# Fitting a helical minibinder to a bacterial VOC family protein

The site on this bacterial VOC family protein poses a mixed chemical problem. Its strands expose aromatic and aliphatic side chains, while the surrounding loops present prolines, histidines and polar backbone groups. A binder has to cover the nonpolar surface while compensating for any polar groups it removes from water.

Target sequence: MGRPVVHFEIGCRDKAKTGDFFSRLFDWQIQDAGPAGIIDTASGQGIAGHITALGHEPHNYTMFYVEVEDVQASLDKAVELGGAKVVGPIPIPTGTFAWFKDPEGNVIGLVKTNN

Starting binder, 66 residues: RYRELVEEFRRKYGAIALILIRYLLAETGVDSDLEEIIEKAAELFEKNGGDLDKFARDFIDYLESL

Predicted starting complex, target first:
Amino acid sequence: MGRPVVHFEIGCRDKAKTGDFFSRLFDWQIQDAGPAGIIDTASGQGIAGHITALGHEPHNYTMFYVEVEDVQASLDKAVELGGAKVVGPIPIPTGTFAWFKDPEGNVIGLVKTNN
Amino acid sequence: RYRELVEEFRRKYGAIALILIRYLLAETGVDSDLEEIIEKAAELFEKNGGDLDKFARDFIDYLESL
Repeated sequence: MGRPVVHFEIGCRDKAKTGDFFSRLFDWQIQDAGPAGIIDTASGQGIAGHITALGHEPHNYTMFYVEVEDVQASLDKAVELGGAKVVGPIPIPTGTFAWFKDPEGNVIGLVKTNN
Repeated sequence: RYRELVEEFRRKYGAIALILIRYLLAETGVDSDLEEIIEKAAELFEKNGGDLDKFARDFIDYLESL
């Protein structure tokens, strides 16, 4: 059975300006959470996400997170298939996460939510 | 200056480490002085010899202590 994309992330230079853009374009509800803005699409379907801004690095990116049953096992398989581990598995308050690169170098997230 | 601090971090440790810091700040909900946070992140990254796993574990502990 396929594994779902459950979260997305948008990197930006200006959190308030980017948040306002998406709120006006898509009617998203964005809650201020310090350096992040937590995205609820308010559509009753799909997935949630967040926006972040931290400074003057490659500030613009999009990233998504796939939920899996076993983060370490999925990481090992990603490497076996020609990808590369970037970080993890790492415990966080909401569960466990990791990042890997696919063979083209795209950084993709893995998560397993507690409960 | 915050800008210069972040650019120096990116130059020394890479953009992936900065994006990881963004992710961990979002996950922990920390809303503290970002200059102090970036300075601590640099310290922890150096302490751990550039190992992202060890950095992430130590950095989460730091954030949760705030």

All structures and binding outcomes described here are computed, not measured. Each variant is built on the best design so far, called the reference, and compared with it.

## Helix 2 over the target's strands

If isoleucine 19 to methionine is introduced into the binder, binding is predicted to improve. Both side chains lie against target Tyr61 and Trp99, and binder Arg22 loses its contact with target Ala53. The unbranched, flexible methionine may settle more comfortably against the two rings. This variant becomes the reference.

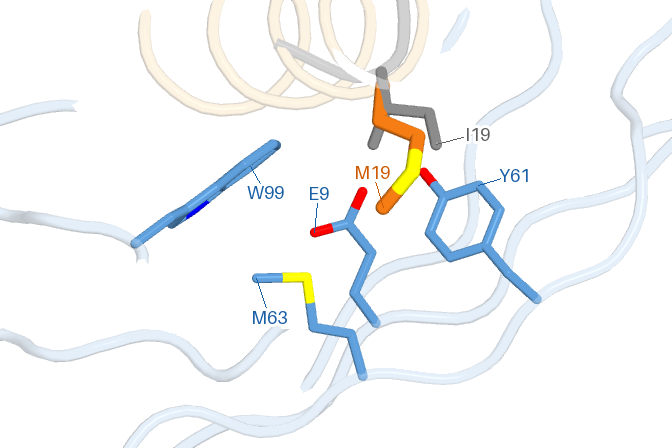
Isoleucine 19 to methionine, with the old side chain gray, the new one orange, and target Glu9, Tyr61, Met63 and Trp99 blue. The close-ups each come from a single predicted structure, whose polar contacts are dashed; some don't hold up in repeat predictions, and the text doesn't count them.

If the binder takes on methionine 19 to leucine, its modelled engagement will likely be impaired. Leucine still meets target Tyr61 and Trp99, but binder Ile16 leaves that tryptophan and contacts shift around target His56 and Glu57. Both branched residues trail methionine, suggesting that shape matters beyond hydrophobicity. Met19 stays.

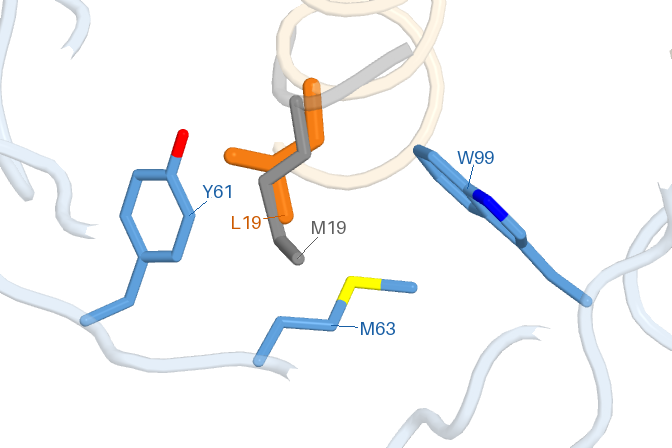
Methionine 19 to leucine, beside target Tyr61, Met63 and Trp99.

With isoleucine 16 to threonine, the predicted association seems to deteriorate. Isoleucine rests on target Trp99, whereas the smaller, more polar threonine only grazes it and target Val86. Binder Arg22 also loses target Tyr61. Thinner nonpolar cover is a plausible cause, and Ile16 is kept.

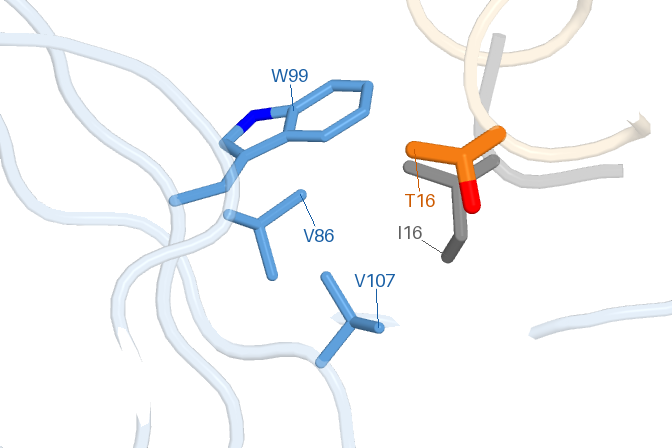
Isoleucine 16 to threonine, near target Val86, Trp99 and Val107.

## Helix 4 and the patch around target Phe97

The computed verdict on aspartate 53 to leucine is strongly detrimental. The binder's aspartate forms a salt bridge with target Lys85, hydrogen-bonds to the backbone of target Gly88 and touches target Ile90. The variant cannot be placed reliably on the target. Leucine can make neither polar interaction, which probably explains the loss, and the reference stands.

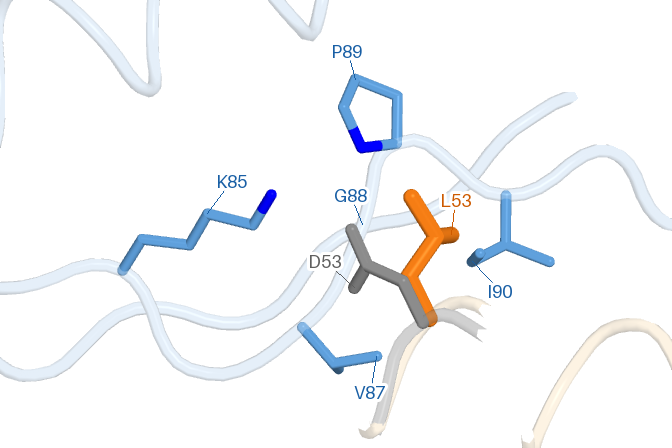
Aspartate 53 to leucine, overlaid on the reference pose, with target Lys85, Val87, Gly88, Pro89 and Ile90.

For the variant combining leucine 20 to arginine, tyrosine 23 to arginine and arginine 57 to valine, predicted binding deteriorates sharply. Binder Leu20 and Tyr23 together cover target Tyr65, Val87, Phe97 and Trp99, while binder Arg57 hydrogen-bonds to the backbone of target Pro89. No dependable bound arrangement emerges, and the variant is dropped. Burying two charges on a nonpolar patch is probably costly, though the three effects cannot be separated.

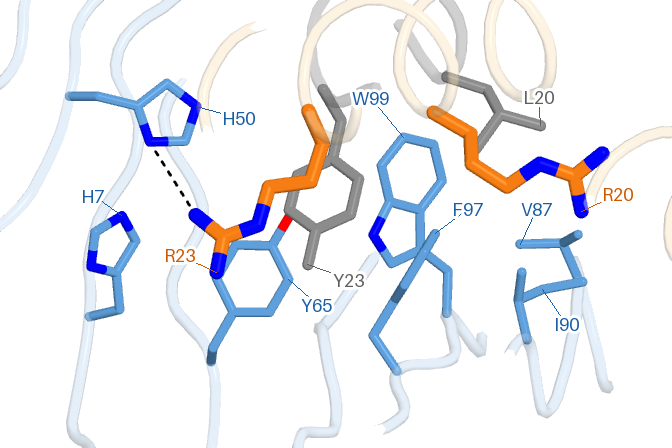
Tyrosine 23 and leucine 20 to arginine, with target residues including Tyr65, Val87, Phe97 and Trp99.

If leucine 20 to tyrosine is introduced alone, binding is expected to weaken greatly. Leucine nestles among target Val87, Phe97 and Trp99, but with tyrosine the binder's placement becomes uncertain. A rigid ring tipped with a hydroxyl may be too large or too polar for this spot. Leu20 remains.

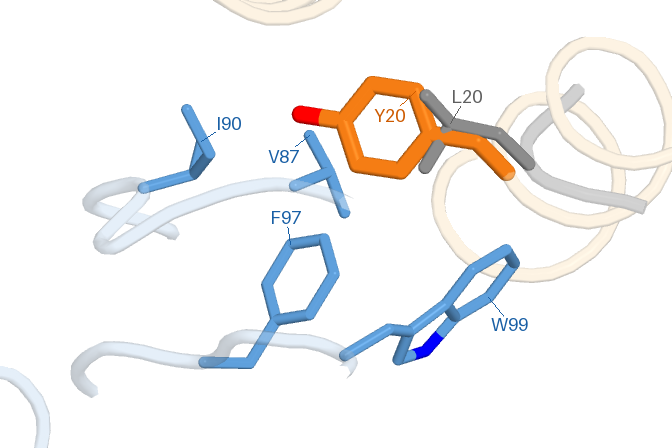
Leucine 20 to tyrosine, among target Val87, Ile90, Phe97 and Trp99.

## The loops on either flank

If the binder takes on alanine 15 to leucine, arginine 22 to threonine and aspartate 53 to asparagine, its computed engagement will likely be impaired. Position 15 stays marginal. Binder Thr22 keeps target Thr52 and reaches Pro35, but gives up target Leu54, Tyr61 and a hydrogen bond to the Pro58 backbone. Binder Asn53 retains the bond to target Gly88 without the salt bridge, and binder Tyr2 releases target Leu54. Any of these losses could contribute, and no mutation is retained.

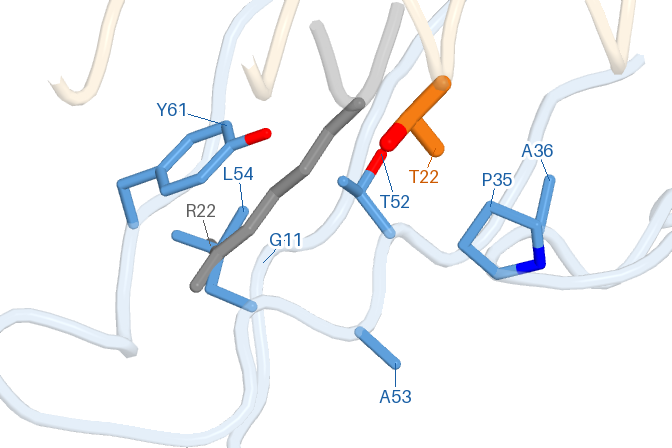
Arginine 22 to threonine, with target residues including Pro35, Thr52, Leu54 and Tyr61.

With alanine 56 to serine, the modelled association seems to improve. Either small side chain sits against target Ile90, and the added hydroxyl shows no new hydrogen bond to the target, so the contacts do not explain the gain. Ser56 joins the reference.

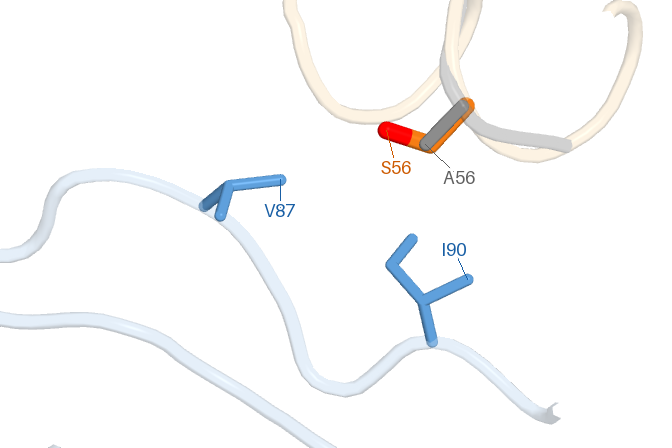
Alanine 56 to serine, next to target Val87 and Ile90.

For alanine 15 to valine, leucine 18 to isoleucine and arginine 22 to lysine together, the predicted verdict is beneficial. Along the target's loop, position 15 trades Pro58 for His59, and position 18 trades His56 for Leu54. Lysine keeps arginine's hydrogen bonds to the target backbone at Cys12 and Thr52, drops target His56 and Tyr61, and adds a salt bridge to target Glu57. That charge pair may help, but is not tested alone. All three carry forward, even though binder Ile16 loses target Trp99.

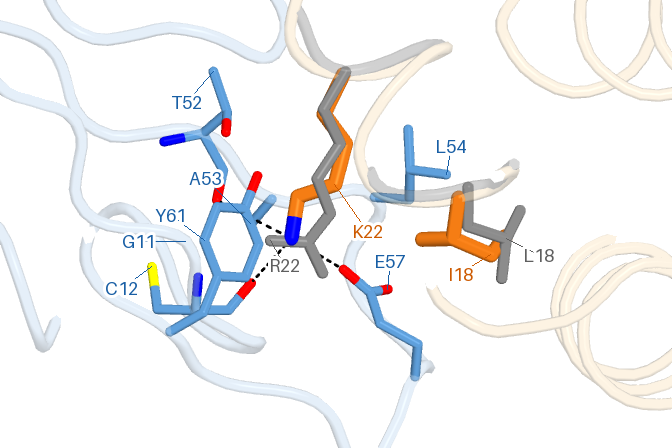
Arginine 22 to lysine and leucine 18 to isoleucine, with target residues including Cys12, Thr52, Leu54 and Glu57.

For the variant with arginine 10 to methionine, isoleucine 18 to arginine and aspartate 53 to serine, computed binding deteriorates severely. In the reference, Arg10 only brushes target Pro58, Ile18 leans on target Leu54, and Asp53 pairs with target Lys85. The variant yields no trustworthy complex and is discarded. Losing the aspartate is a reasonable suspect, given the earlier leucine substitution there, though the new charge at position 18 could also matter.

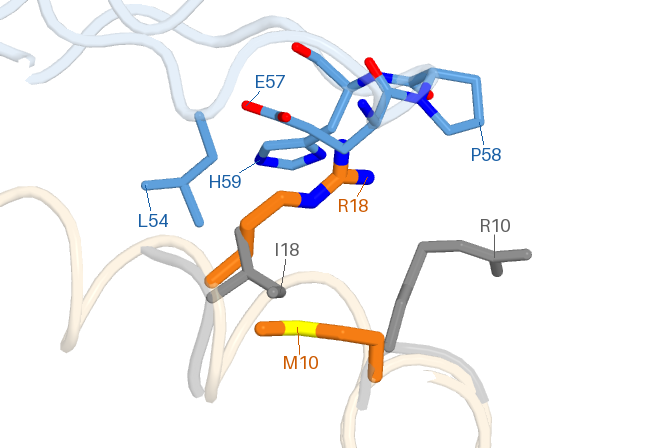
Isoleucine 18 to arginine and arginine 10 to methionine, overlaid on the reference pose, with target Leu54, Glu57, Pro58 and His59.

If alanine 26 to valine, glutamate 27 to alanine and glutamate 36 to valine are introduced, binding is predicted to improve. Position 26 still meets target His50, now with a larger nonpolar group. Position 27 keeps target Ile92 but loses its hydrogen bond to target Thr94, which therefore looks dispensable. Position 36 has no lasting target contact in either form, and binder Ile38 leaves target Leu54. The contacts single out no cause, and all three enter the reference.

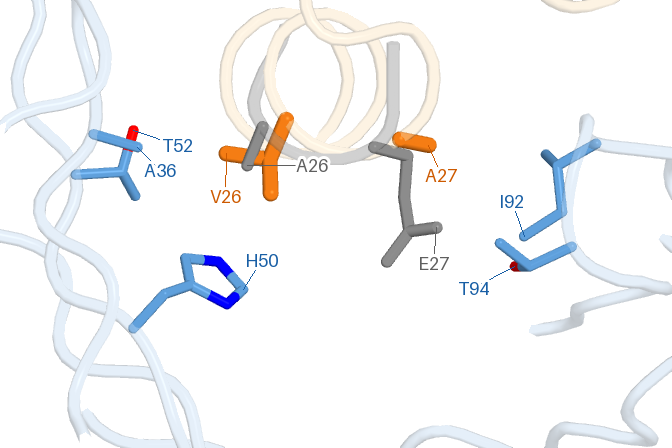
Alanine 26 to valine and glutamate 27 to alanine, with target Ala36, His50, Thr52, Ile92 and Thr94.

If the binder takes on arginine 10 to tyrosine, lysine 22 to phenylalanine and valine 30 to methionine, its modelled engagement will likely be greatly impaired. Binder Tyr10 touches target Glu57 as well as Pro58, and position 30 still only skims target Pro35. Binder Phe22 lies against target Pro35, Thr52 and Leu54, but cannot supply lysine's hydrogen bond or salt bridge. Binder Tyr2 also loses its hold on target Leu54 and His56. The lost polar bonds may outweigh the new packing. The reference is unchanged.

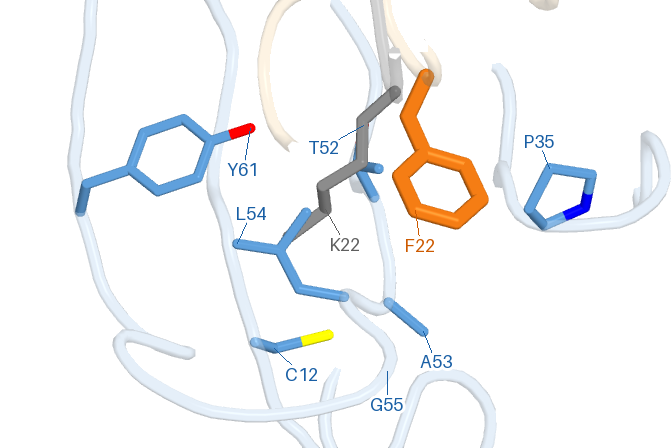
Lysine 22 to phenylalanine, with target residues including Cys12, Pro35, Thr52 and Leu54.

## The nonpolar center and its rim

With leucine 20 to tyrosine, now on the updated reference, the predicted association seems to deteriorate steeply. This time tyrosine is seated on the same target residues as leucine: Val87, Phe97 and Trp99. However, binder Ala27 loses target Ile92, binder Asp53 loses target Ile90, and binder Arg57 loses its bond to target Pro89. The larger ring may wedge these neighboring surfaces apart, and Leu20 is again kept.

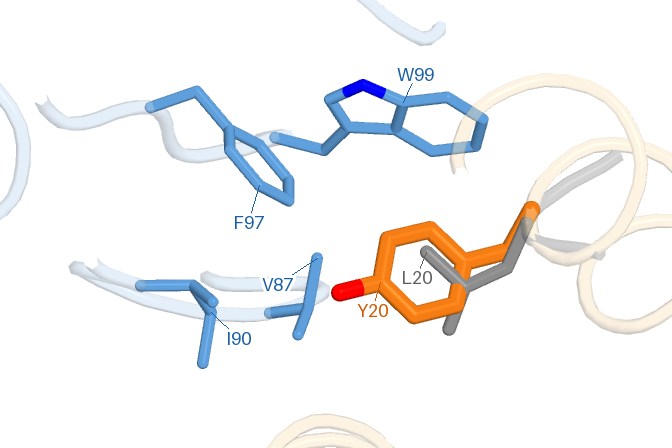
Leucine 20 to tyrosine, shown with target Val87, Ile90, Phe97 and Trp99.

The computed verdict on isoleucine 18 to proline is detrimental. Isoleucine contacts target Leu54 and Glu57, which proline scarcely reaches. Proline also lacks the backbone NH that a helix needs and may distort helix 2. Some packing appears elsewhere, but binder Tyr2 loses target His56 and its hydrogen bond to target Leu54. Ile18 stays.

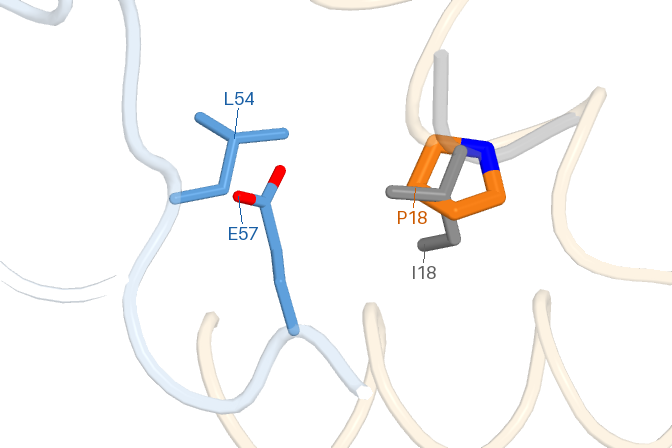
Isoleucine 18 to proline, beside target Leu54 and Glu57.

For the variant with glutamate 7 to arginine, aspartate 53 to methionine and serine 56 to threonine, modelled binding deteriorates markedly. Position 7 loses a faint contact with target His56. Binder Met53 lies along target Val87, Gly88 and Ile90 without aspartate's polar bonds, and binder Thr56 adds target Phe97. Binder Arg57 lets go of target Pro89 and Ile90. Extra nonpolar contact seems a poor substitute for this polar network, and the variant is set aside.

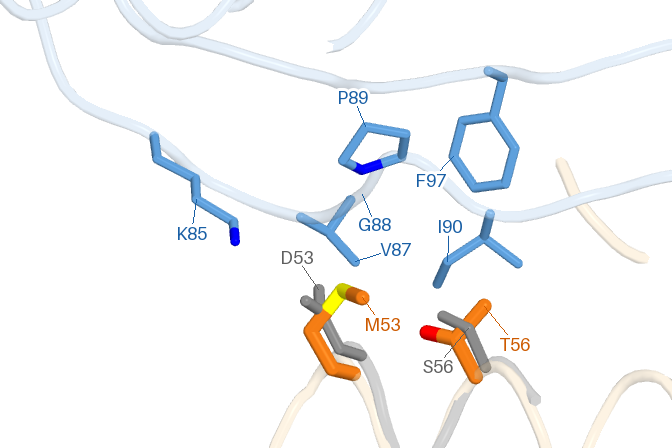
Aspartate 53 to methionine and serine 56 to threonine, with target Lys85, Val87, Gly88, Pro89, Ile90 and Phe97.

## Helix 1 and the target's His56 loop

If tyrosine 2 to tryptophan, arginine 3 to lysine and lysine 22 to isoleucine are introduced, binding is expected to weaken. Position 2 moves from target Leu54 and His56 to target Gly34 and Pro35, and position 3 disengages from that histidine. Binder Ile22 meets target Pro35, Ala36 and Thr52 without lysine's polar bonds. Binder Glu7 and Arg10 gain hydrogen bonds to the loop's backbone, apparently without making up the difference. The reference holds.

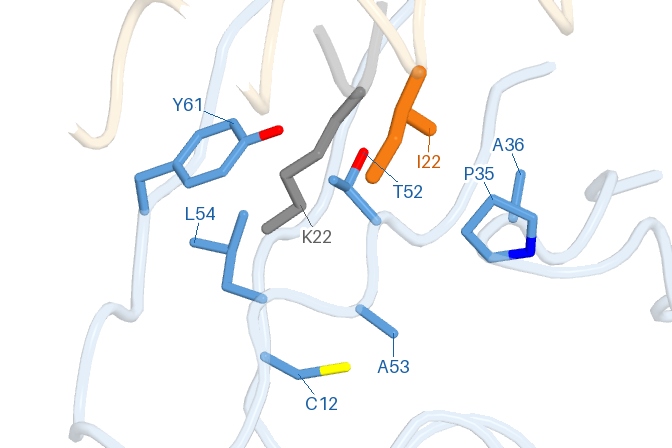
Lysine 22 to isoleucine, with target residues including Pro35, Ala36, Thr52 and Leu54.

If the binder takes on arginine 10 to serine, its predicted engagement will likely be enhanced. Both residues touch target Pro58. Binder Val6 gains target His56, while binder Ile18 loses target Leu54. A shorter side chain may let helix 1 settle against the loop, though the contacts offer little proof. Ser10 is adopted.

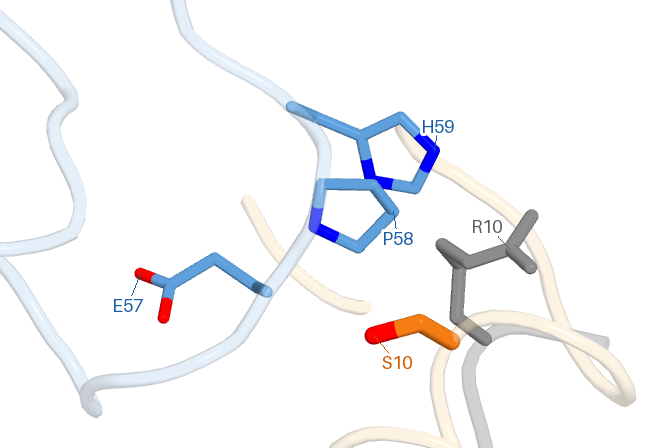
Arginine 10 to serine, near target Glu57, Pro58 and His59.

## The whole interface

The Ser10 variant is the best design overall and is predicted to bind far better than the starting binder. It also carries Val15, Ile18, Met19, Lys22, Val26, Ala27, Val36 and Ser56.

Final sequence: RYRELVEEFSRKYGVIAIMLIKYLLVATGVDSDLEVIIEKAAELFEKNGGDLDKFSRDFIDYLESL

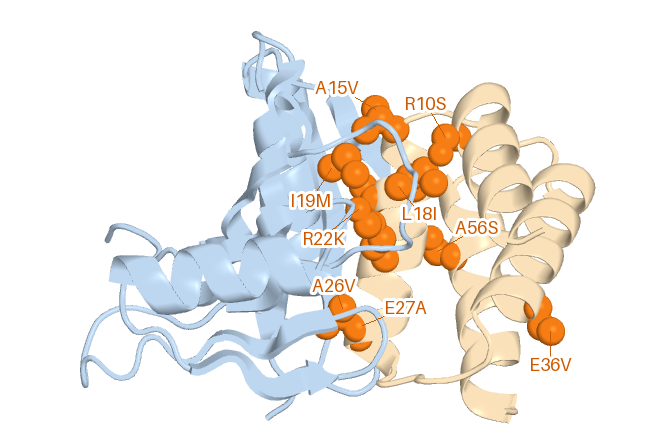
The final complex, with the target pale blue, the binder pale orange and side chains that differ from the start as orange spheres.

The predictions favor a closely fitted nonpolar center with a polar anchor on each side. In the center, binder Met19 covers target Tyr61, Met63, Trp99 and Val107, while binder Leu20 and Tyr23 share target Phe97 and Trp99. Methionine is preferred to branched residues at position 19, and isoleucine to threonine at position 16.

On one flank, the models favor binder Asp53, which engages target Lys85 and the Gly88 backbone, with a small serine nearby at position 56. On the other, they favor a long, positively charged hydrogen-bond donor at binder position 22, although that evidence comes entirely from combined mutations. The bond from binder Tyr2 to target Leu54 also looks worth preserving, and serine suits position 10 better than arginine does.

The predictions argue against tyrosine at binder position 20 and proline at position 18. Every variant that replaces Asp53, removes the positive charge at position 22 or puts arginines over the aromatic patch also has weaker predicted binding.